Q: The target is the Photosynthesis system II assembly factor Ycf48/Hcf136-like domain-containing protein from Viridiplantae: DPGVVLLDIAFVPDDPSHGFLLGTRQTILETKDGGRTWFPRSIPSAEDEDFNYRFNSVSFSGKEGWIVGKPAILLHTKDAGDSWERIPLSAQLPGDMVYIQATGEQSAEMVTDEGAIYVTSNRGYNWKAAVQETVSATLNRTVSSGISGASYYTGTFNTVNRSPDGSYVAVSSRGNFFLTWEPGQLYWQPHNRAVARRIQNMGWRADGGLWLLVRGGGLFLSKGTGIVEDFEEASVQSRGFGILDVGYRSKVTITETNGALFTSYYKV

The starting binder is a nanobody, numbered sequentially along its chain: QLQLVESGGGLVQAGGSMRLSCAASGTISDYALGWHRQAPGKQRELVAKIYRTVTKYDDSVKGRFTISRDNTKNTVYLQMNSLKVEDTAVYYCAAWLPSYPYEVYWGQGTQVTVSS

Computed backbone of the complex, before any changes:
């Protein structure tokens, strides 16, 4: 389908041949051969006649998997994606889901584009807030405190990544700032982008630092392991995923293999 | 329910060393652990954290401070070397699980004073 943007990929943990690739216009692709070929997957409860769903994030823990997207939708599997169940989400949840992380049996965390962090331990039937403050509320408080430059902070999240210790990094939708959250904080902490170009994506490195991908290309690494705004440009090898039969476009992200960082994208 | 008690603080001259200890009331093997500090008139800030084998340090202490843990003694340590006057603060031990319920357990704090 022309105009589809691929947004996330995940493989079943104990079956590297079996994986899912998500995108805009309610695109879900499935592979059974390790990504050499991909086929459309139909999930009727997640289909709209106008192709309105955008599937933003997929995560597995064992055979249990989760998919979230926009407008708000939650899909769950307990059989490694052989079947998917749509779990109703409360209309009271603020915003649409941009990120999900499987955290254990019947357990996951999801993040909305308005900055809420929700957790479940009962397979998504109940969600409790770890962070309720919206990005707008955080930014208003920052501006009201008189911090220099804070008034240019605007927008919602459009990319989010989590570290193994429970910390988050999120990029504003315009890419003009980023936010971090550590367990124990009441609020997200906003940061100026430390580079001239707008941020496309950010994530945590295995050594505890941050990586930052700018729009138009370019990888930057934080100096040291602190949560600091100092970054230096880095060289990175590009990787593509296999050829798709349709004209898909892809989101660029970073993967880490054996301590090395690679850009990853799906060829259109 | 996890209780944390810090010890080892006190007065030290600039350039000196000090080791802080934090004893936990229970098993810490599944926890992320950290040290925070709060100087007078400032907000509490993360100094160092450890989860499994990964450590992270505030840039102001990297190369001078080392966090470590002993799961058999349910204790976490902060070795502080090359101390500076600006390291003067109350140091707090923290423990949290890296997922729901996201409760952070805090110690009562121990004073570190670095004199010139």
């Amino acid at each position: 389908d022309p105009g589809v943007v691929l947004l996330d990929i995940a493989f079943v943990p104990d079956d590297p041949s079996h994986g899912f690739l998500l995108g805009t216009r309610q695109t879900i692709l499935e592979t059974k051969d390790g990504g050499r070929t991909w086929f459309p997957r139909s999930i009727p409860s997640a289909e709209d006649e106008d192709f309105n769903y955008r599937f933003n994030s997929v995560s597995f823990s064992g055979k249990e998997g989760w998919i979230v997207g926009k407008p708000a939708i939650l899909l769950h599997t307990k059989d490694a994606g052989d079947s998917w169940e749509r779990i109703p989400l409360s209309a009271q949840l603020p915003g649409d889901m941009v990120y999900i992380q499987a955290t254990g049996e019947q357990s996951a965390e999801m993040v909305t584009d308005e900055g809420a962090i929700y957790v479940t331990s009962n397979r998504g039937y109940n969600w409790k807030a770890a962070v309720q403050e919206t990005v707008s509320a955080t930014l208003n408080r920052t501006v009201s405190s008189g911090i220099s430059g804070a008034s240019y902070y605007t927008g919602t999240f459009n990319t989010v990544n989590r570290s193994p210790d429970g910390s988050y990094v999120a990029v504003s939708s315009r890419g003009n700032f980023f936010l971090t959250w550590e367990p124990g904080q009441l609020y997200w902490q906003p940061h100026n982008r430390a580079v001239a170009r707008r941020i496309q994506n950010m994530g945590w490195r295995a050594d505890g630092g941050l990586w930052l991908l700018v729009r138009g290309g370019g990888l930057f690494l934080s100096k040291g392991t602190g949560i600091v705004e100092d970054f230096e440009e880095a060289s990175v090898q590009s990787r593509g995923f296999g050829i798709l039969d349709v004209g898909y476009r892809s989101k660029v992200t970073i993967t880490e293999t054996n301590g090395a960082l690679f850009t990853s994208y799906y060829k259109v | 329910q996890l209780q944390l008690v810090e010890s080892g603080g006190g007065l030290v001259q600039a350039g000196g060393s000090m080791r802080l200890s934090c004893a936990a009331s229970g098993t810490i093997s599944d926890y992320a652990l950290g040290w925070h500090r709060q100087a007078p008139g400032k907000q509490r800030e993360l100094v160092a954290k450890i989860y499994r084998t990964v450590t992270k340090y505030d840039d102001s202490v990297k190369g001078r401070f080392t966090i470590s843990r002993d799961n058999t003694k349910n204790t976490v340590y902060l070795q502080m070397n090359s101390l500076k006057v600006e390291d003067t603060a109350v140091y707090y031990c923290a423990a949290w699980l890296p997922s729901y319920p996201y409760e952070v357990y805090w110690g009562q704090g121990t004073q570190v004073t670095v004199s010139s």

A: Every structure and binding outcome here is a prediction, with no measurement behind it.

Q: The binder's Trp96 hydrogen-bonds to the target's Asp165 backbone and rests on Pro183. Its Tyr102 hydrogen-bonds to target Glu109 and Arg162. Is Trp96Tyr with Tyr102Phe predicted to be an improvement?

A: No, a step backward, with no reliable pose. Both edits remove hydrogen-bonding groups, but neither can be blamed alone.

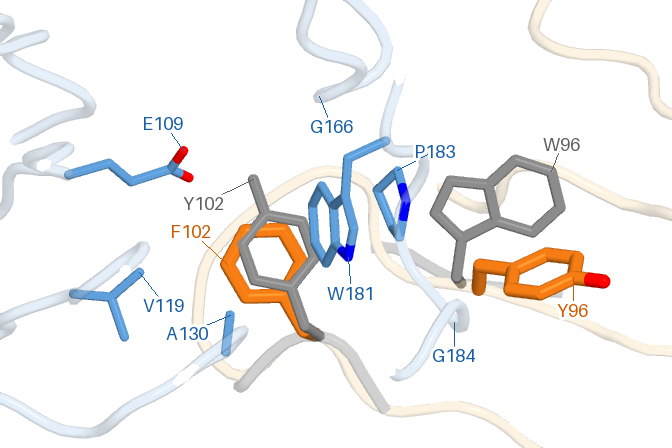
Trp96Tyr and Tyr102Phe near target Glu109 and Pro183, with old side chains gray, new ones orange and target residues blue. Here and below, any dashes link polar atoms that lie close in one sampled model; the description keeps to bonds found in a majority of the models.

Q: Binder Lys49 forms salt bridges with target Asp165 and Glu182, while binder Lys56 lies against Trp204 and hydrogen-bonds to the Gly208 backbone. How does Lys49His with Lys56Ser affect affinity?

A: Predicted affinity decreases, and the binder's placement is uncertain. Shorter, largely uncharged side chains probably cannot maintain those contacts.

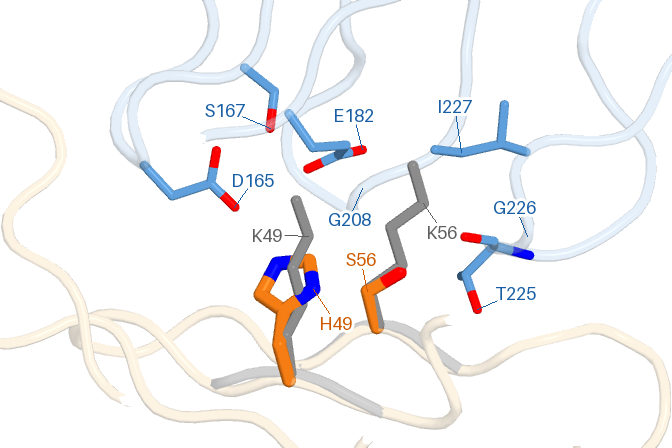
Lys49His and Lys56Ser, overlaid on the earlier pose, near target Asp165, Glu182 and Gly208.

Q: Binder Tyr51 sits against target Pro164 and Asp165, while binder Ser99 only grazes Thr103, Glu109 and Arg162. Which binds more tightly, the mutant with Tyr51Asn and Ser99Ile or the running best?

A: The running best is predicted to. The mutant has no dependable pose, perhaps through lost ring packing or added bulk at 99.

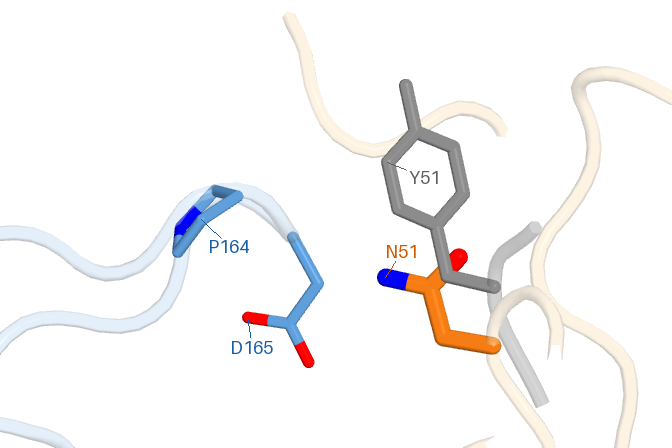
Tyr51Asn beside target Pro164 and Asp165.

Q: Binder Pro98, like Tyr51, touches target Asp165, and its backbone hydrogen-bonds to Arg162. Is Tyr51Glu with Pro98Gly likely to strengthen binding?

A: No, it is expected to weaken it, and no clear pose emerges. Glutamate may repel Asp165, and glycine may loosen CDR3.

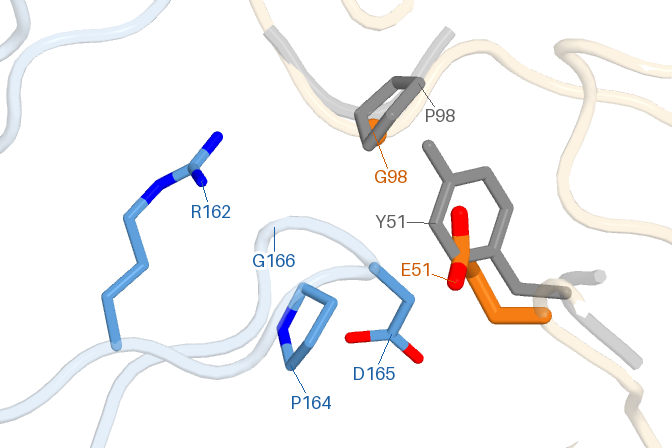
Tyr51Glu and Pro98Gly near target Arg162, Pro164 and Asp165.

Q: Does Tyr51Trp alone, changing the ring against target Pro164 and Asp165, cost anything?

A: Yes, predicted binding drops, leaving the pose unresolved. Being aromatic seems insufficient here, and tryptophan may be too large.

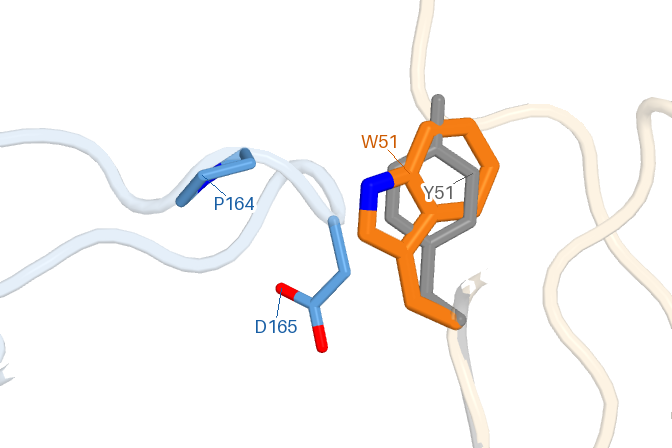
Tyr51Trp, overlaid on the earlier pose, beside target Pro164 and Asp165.

Q: Binder Tyr57 shares a backbone hydrogen bond with target Gly226. Is Tyr57Gly, with Lys49Glu at the salt-bridging position, a predicted improvement?

A: No, a step backward, without a trustworthy pose. Reversing the charge likely repels target Asp165 and Glu182, though glycine could also unsettle CDR2.

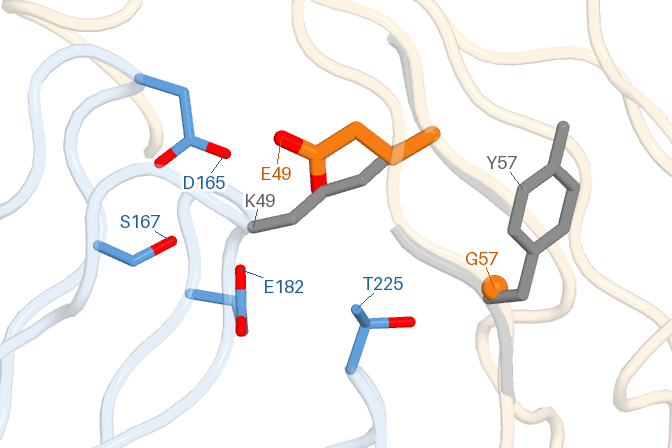
Lys49Glu and Tyr57Gly, overlaid on the earlier pose, near target Asp165, Glu182 and Thr225.

Q: Tyr51His and Trp96Asp replace two residues that meet target Asp165. What is their effect on affinity?

A: Computed affinity decreases. The new contacts are uncertain, but aspartate would put negative charge near Asp165 and give up the packing against Pro183.

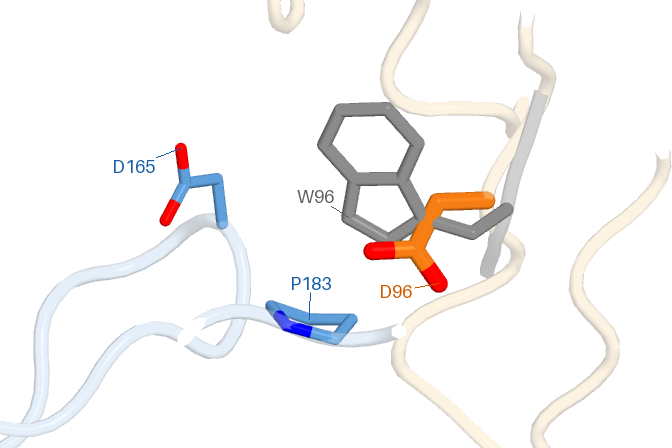
Trp96Asp, overlaid on the earlier pose, near target Asp165 and Pro183.

Q: Pro98Tyr replaces the proline next to target Arg162 and Asp165. Which binds more tightly, mutant or running best?

A: The running best, by prediction. The mutant cannot be placed reliably. Proline may hold the backbone in shape for its bond to Arg162.

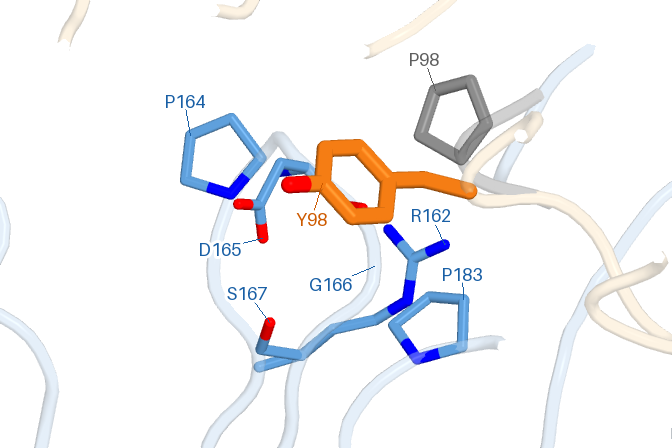
Pro98Tyr, overlaid on the earlier pose, near target Arg162 and Asp165.

Q: Pro98Gln and Ser99Thr change that proline and its lightly engaged neighbor, both by target Arg162. Are they likely to strengthen binding?

A: No, modelled binding weakens, with no settled pose. Losing proline's rigidity is again plausible. The starting design remains the running best.

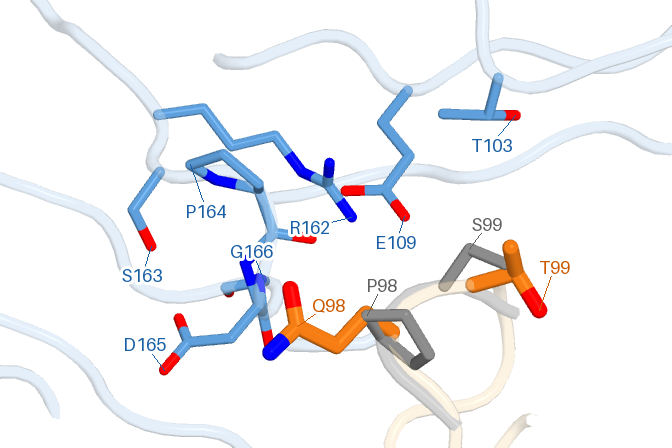
Pro98Gln and Ser99Thr, overlaid on the earlier pose, near target Thr103, Arg162 and Asp165.

Q: Binder Tyr100 leans on target Val119 and Lys128, hydrogen-bonding to the latter. Does Tyr100Ile cost anything?

A: No, it brings a large predicted gain and is carried forward. Ile100 merely brushes target Arg162, so its own contacts do not explain this. Elsewhere, binder Gln43, Leu46 and Lys49 gain packing against target Tyr187, Glu182 and Asp165 respectively, while binder Lys56 and Tyr102 lose some. Removing the ring may let the binder settle better.

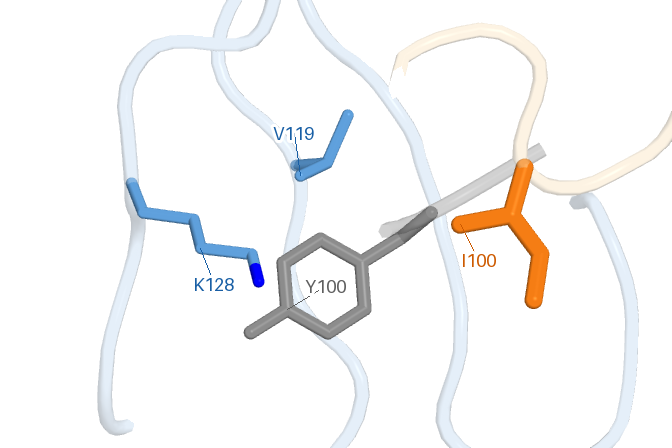
Tyr100Ile near target Val119 and Lys128.

Q: Binder Lys56 now forms a salt bridge with target Glu182 and touches Thr225. Is Lys56Ala predicted to improve on the new running best?

A: No, it is roughly equal, so lysine stays. Alanine only skims target Gly226, suggesting that this salt bridge adds little.

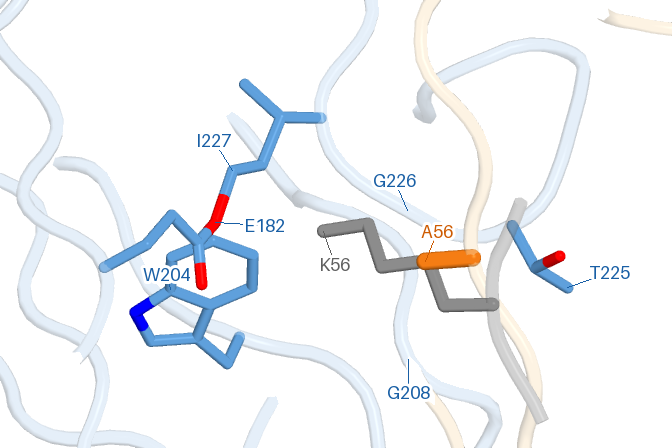
Lys56Ala near target Glu182, Thr225 and Gly226.

Q: Binder Pro101 nestles against target Arg162, Gly166, Trp181 and Pro183. What does Pro101Ser do to affinity?

A: No discernible effect is predicted, and proline is kept. Serine still meets Trp181 and Pro183 and adds a hydrogen bond to target Glu109, perhaps offsetting the lost packing.

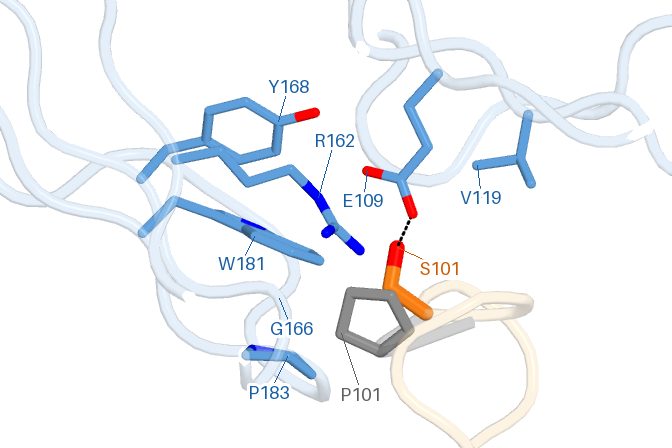
Pro101Ser among target Glu109, Trp181 and Pro183.

Q: Binder Thr55 hardly reaches target Thr225, and binder Tyr102 now rests on Val119 and Ala130. Which binds more tightly, the mutant with Thr55Pro and Tyr102Phe or the running best?

A: The mutant is predicted to, and both edits are carried forward. Phe102 adds packing against target Glu109, Ile117 and Trp181. Pro55 stays marginal, while binder Lys56 trades its salt bridge for target Trp204 and Gly208. Phenylalanine may suit its mostly hydrophobic patch, and proline may stiffen CDR2. Neither edit is isolated, and Tyr102Phe earlier fared worse alongside Trp96Tyr.

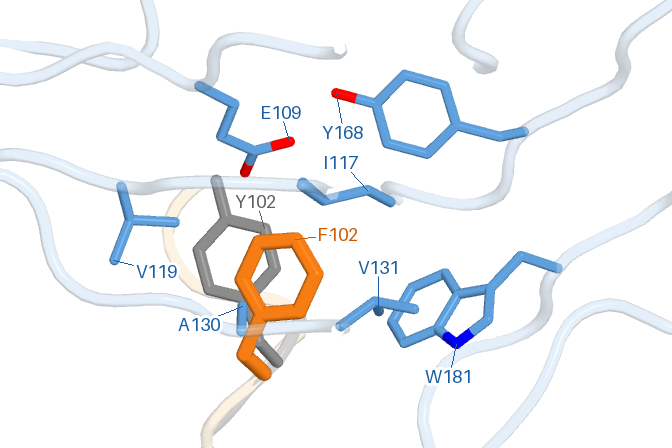
Tyr102Phe among target Glu109, Ile117, Val119, Ala130 and Trp181.

Q: Binder Pro101 now contacts target Glu109, Gly166 and Pro183. Is Pro101Tyr likely to strengthen binding?

A: No, it is expected to weaken it greatly. Tyrosine reaches target Val119 and Trp181, while binder Phe102 loses Glu109 and Ile117. Since serine was tolerated, the likely trouble is two rings competing for one patch.

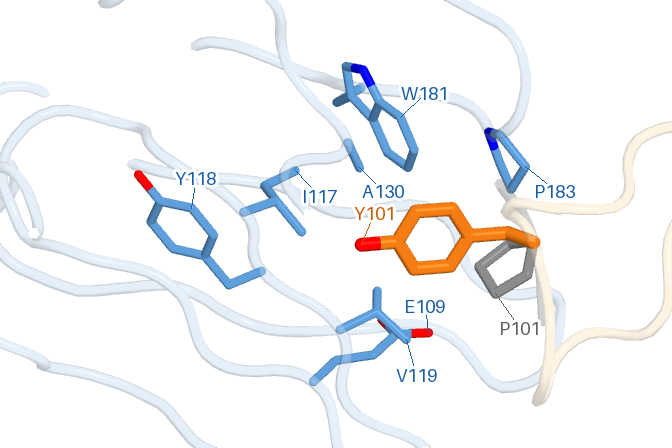
Pro101Tyr near target Glu109, Val119, Trp181 and Pro183.

Q: Does Phe102Arg, replacing the ring against target Ile117, Val119 and Trp181, cost anything?

A: Yes, computed binding falls. Arginine packs only against target Ala129 and Ala130, forming no salt bridge with Glu109. Its charge probably suits this patch poorly.

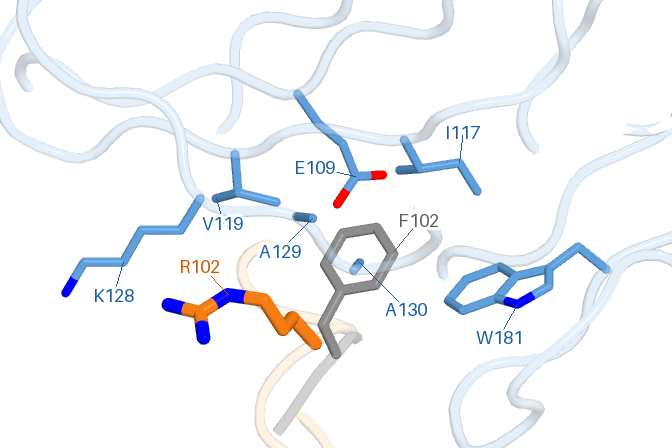
Phe102Arg near target Glu109, Val119, Ala129 and Ala130.

Q: Binder Pro55 grazes target Thr225, and binder Trp96 still engages Asp165 and Pro183. Is Pro55His with Trp96Leu a predicted improvement?

A: No, a large step backward. The binder adopts a different pose, with Leu96 against target Gln92 and Leu93 and no lasting contact from His55. Losing tryptophan may remove an anchor, though either edit could contribute.

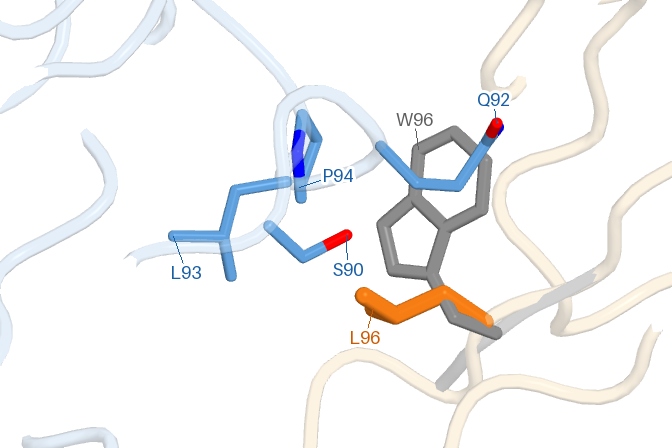
Trp96Leu near target Gln92 and Leu93, with the old binder overlaid on the new pose.

Q: Which design is best overall?

A: The one carrying Thr55Pro, Tyr100Ile and Tyr102Phe, which has a confidently modelled interface and is predicted to bind far better than the start: QLQLVESGGGLVQAGGSMRLSCAASGTISDYALGWHRQAPGKQRELVAKIYRTVPKYDDSVKGRFTISRDNTKNTVYLQMNSLKVEDTAVYYCAAWLPSIPFEVYWGQGTQVTVSS

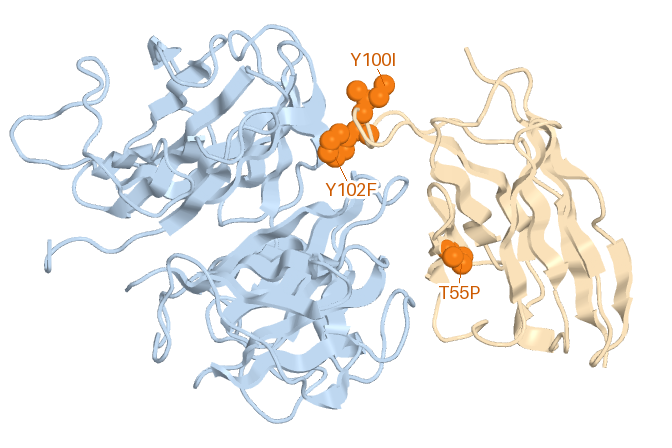
The final complex, with target pale blue, binder pale orange and side chains that differ from the start as orange spheres.

Q: What does this target want from a binder?

A: The predictions favor surrounding target Asp165 with the binder's positive Lys49, which also pairs with Glu182, and with Tyr51's ring, Trp96's hydrogen-bonding indole and a rigid Pro98. Single edits support Tyr51 and Pro98, whereas Lys49 and Trp96 change only in pairs.

They also favor isoleucine over tyrosine at binder position 100, a small residue at 101, and a nonpolar ring at 102 against target Ile117, Val119 and Trp181. Proline fits at 55, and the binder's Lys56 side chain looks dispensable. They discourage acidic residues facing Asp165, tryptophan at 51, a bulky ring at 101 and arginine at 102.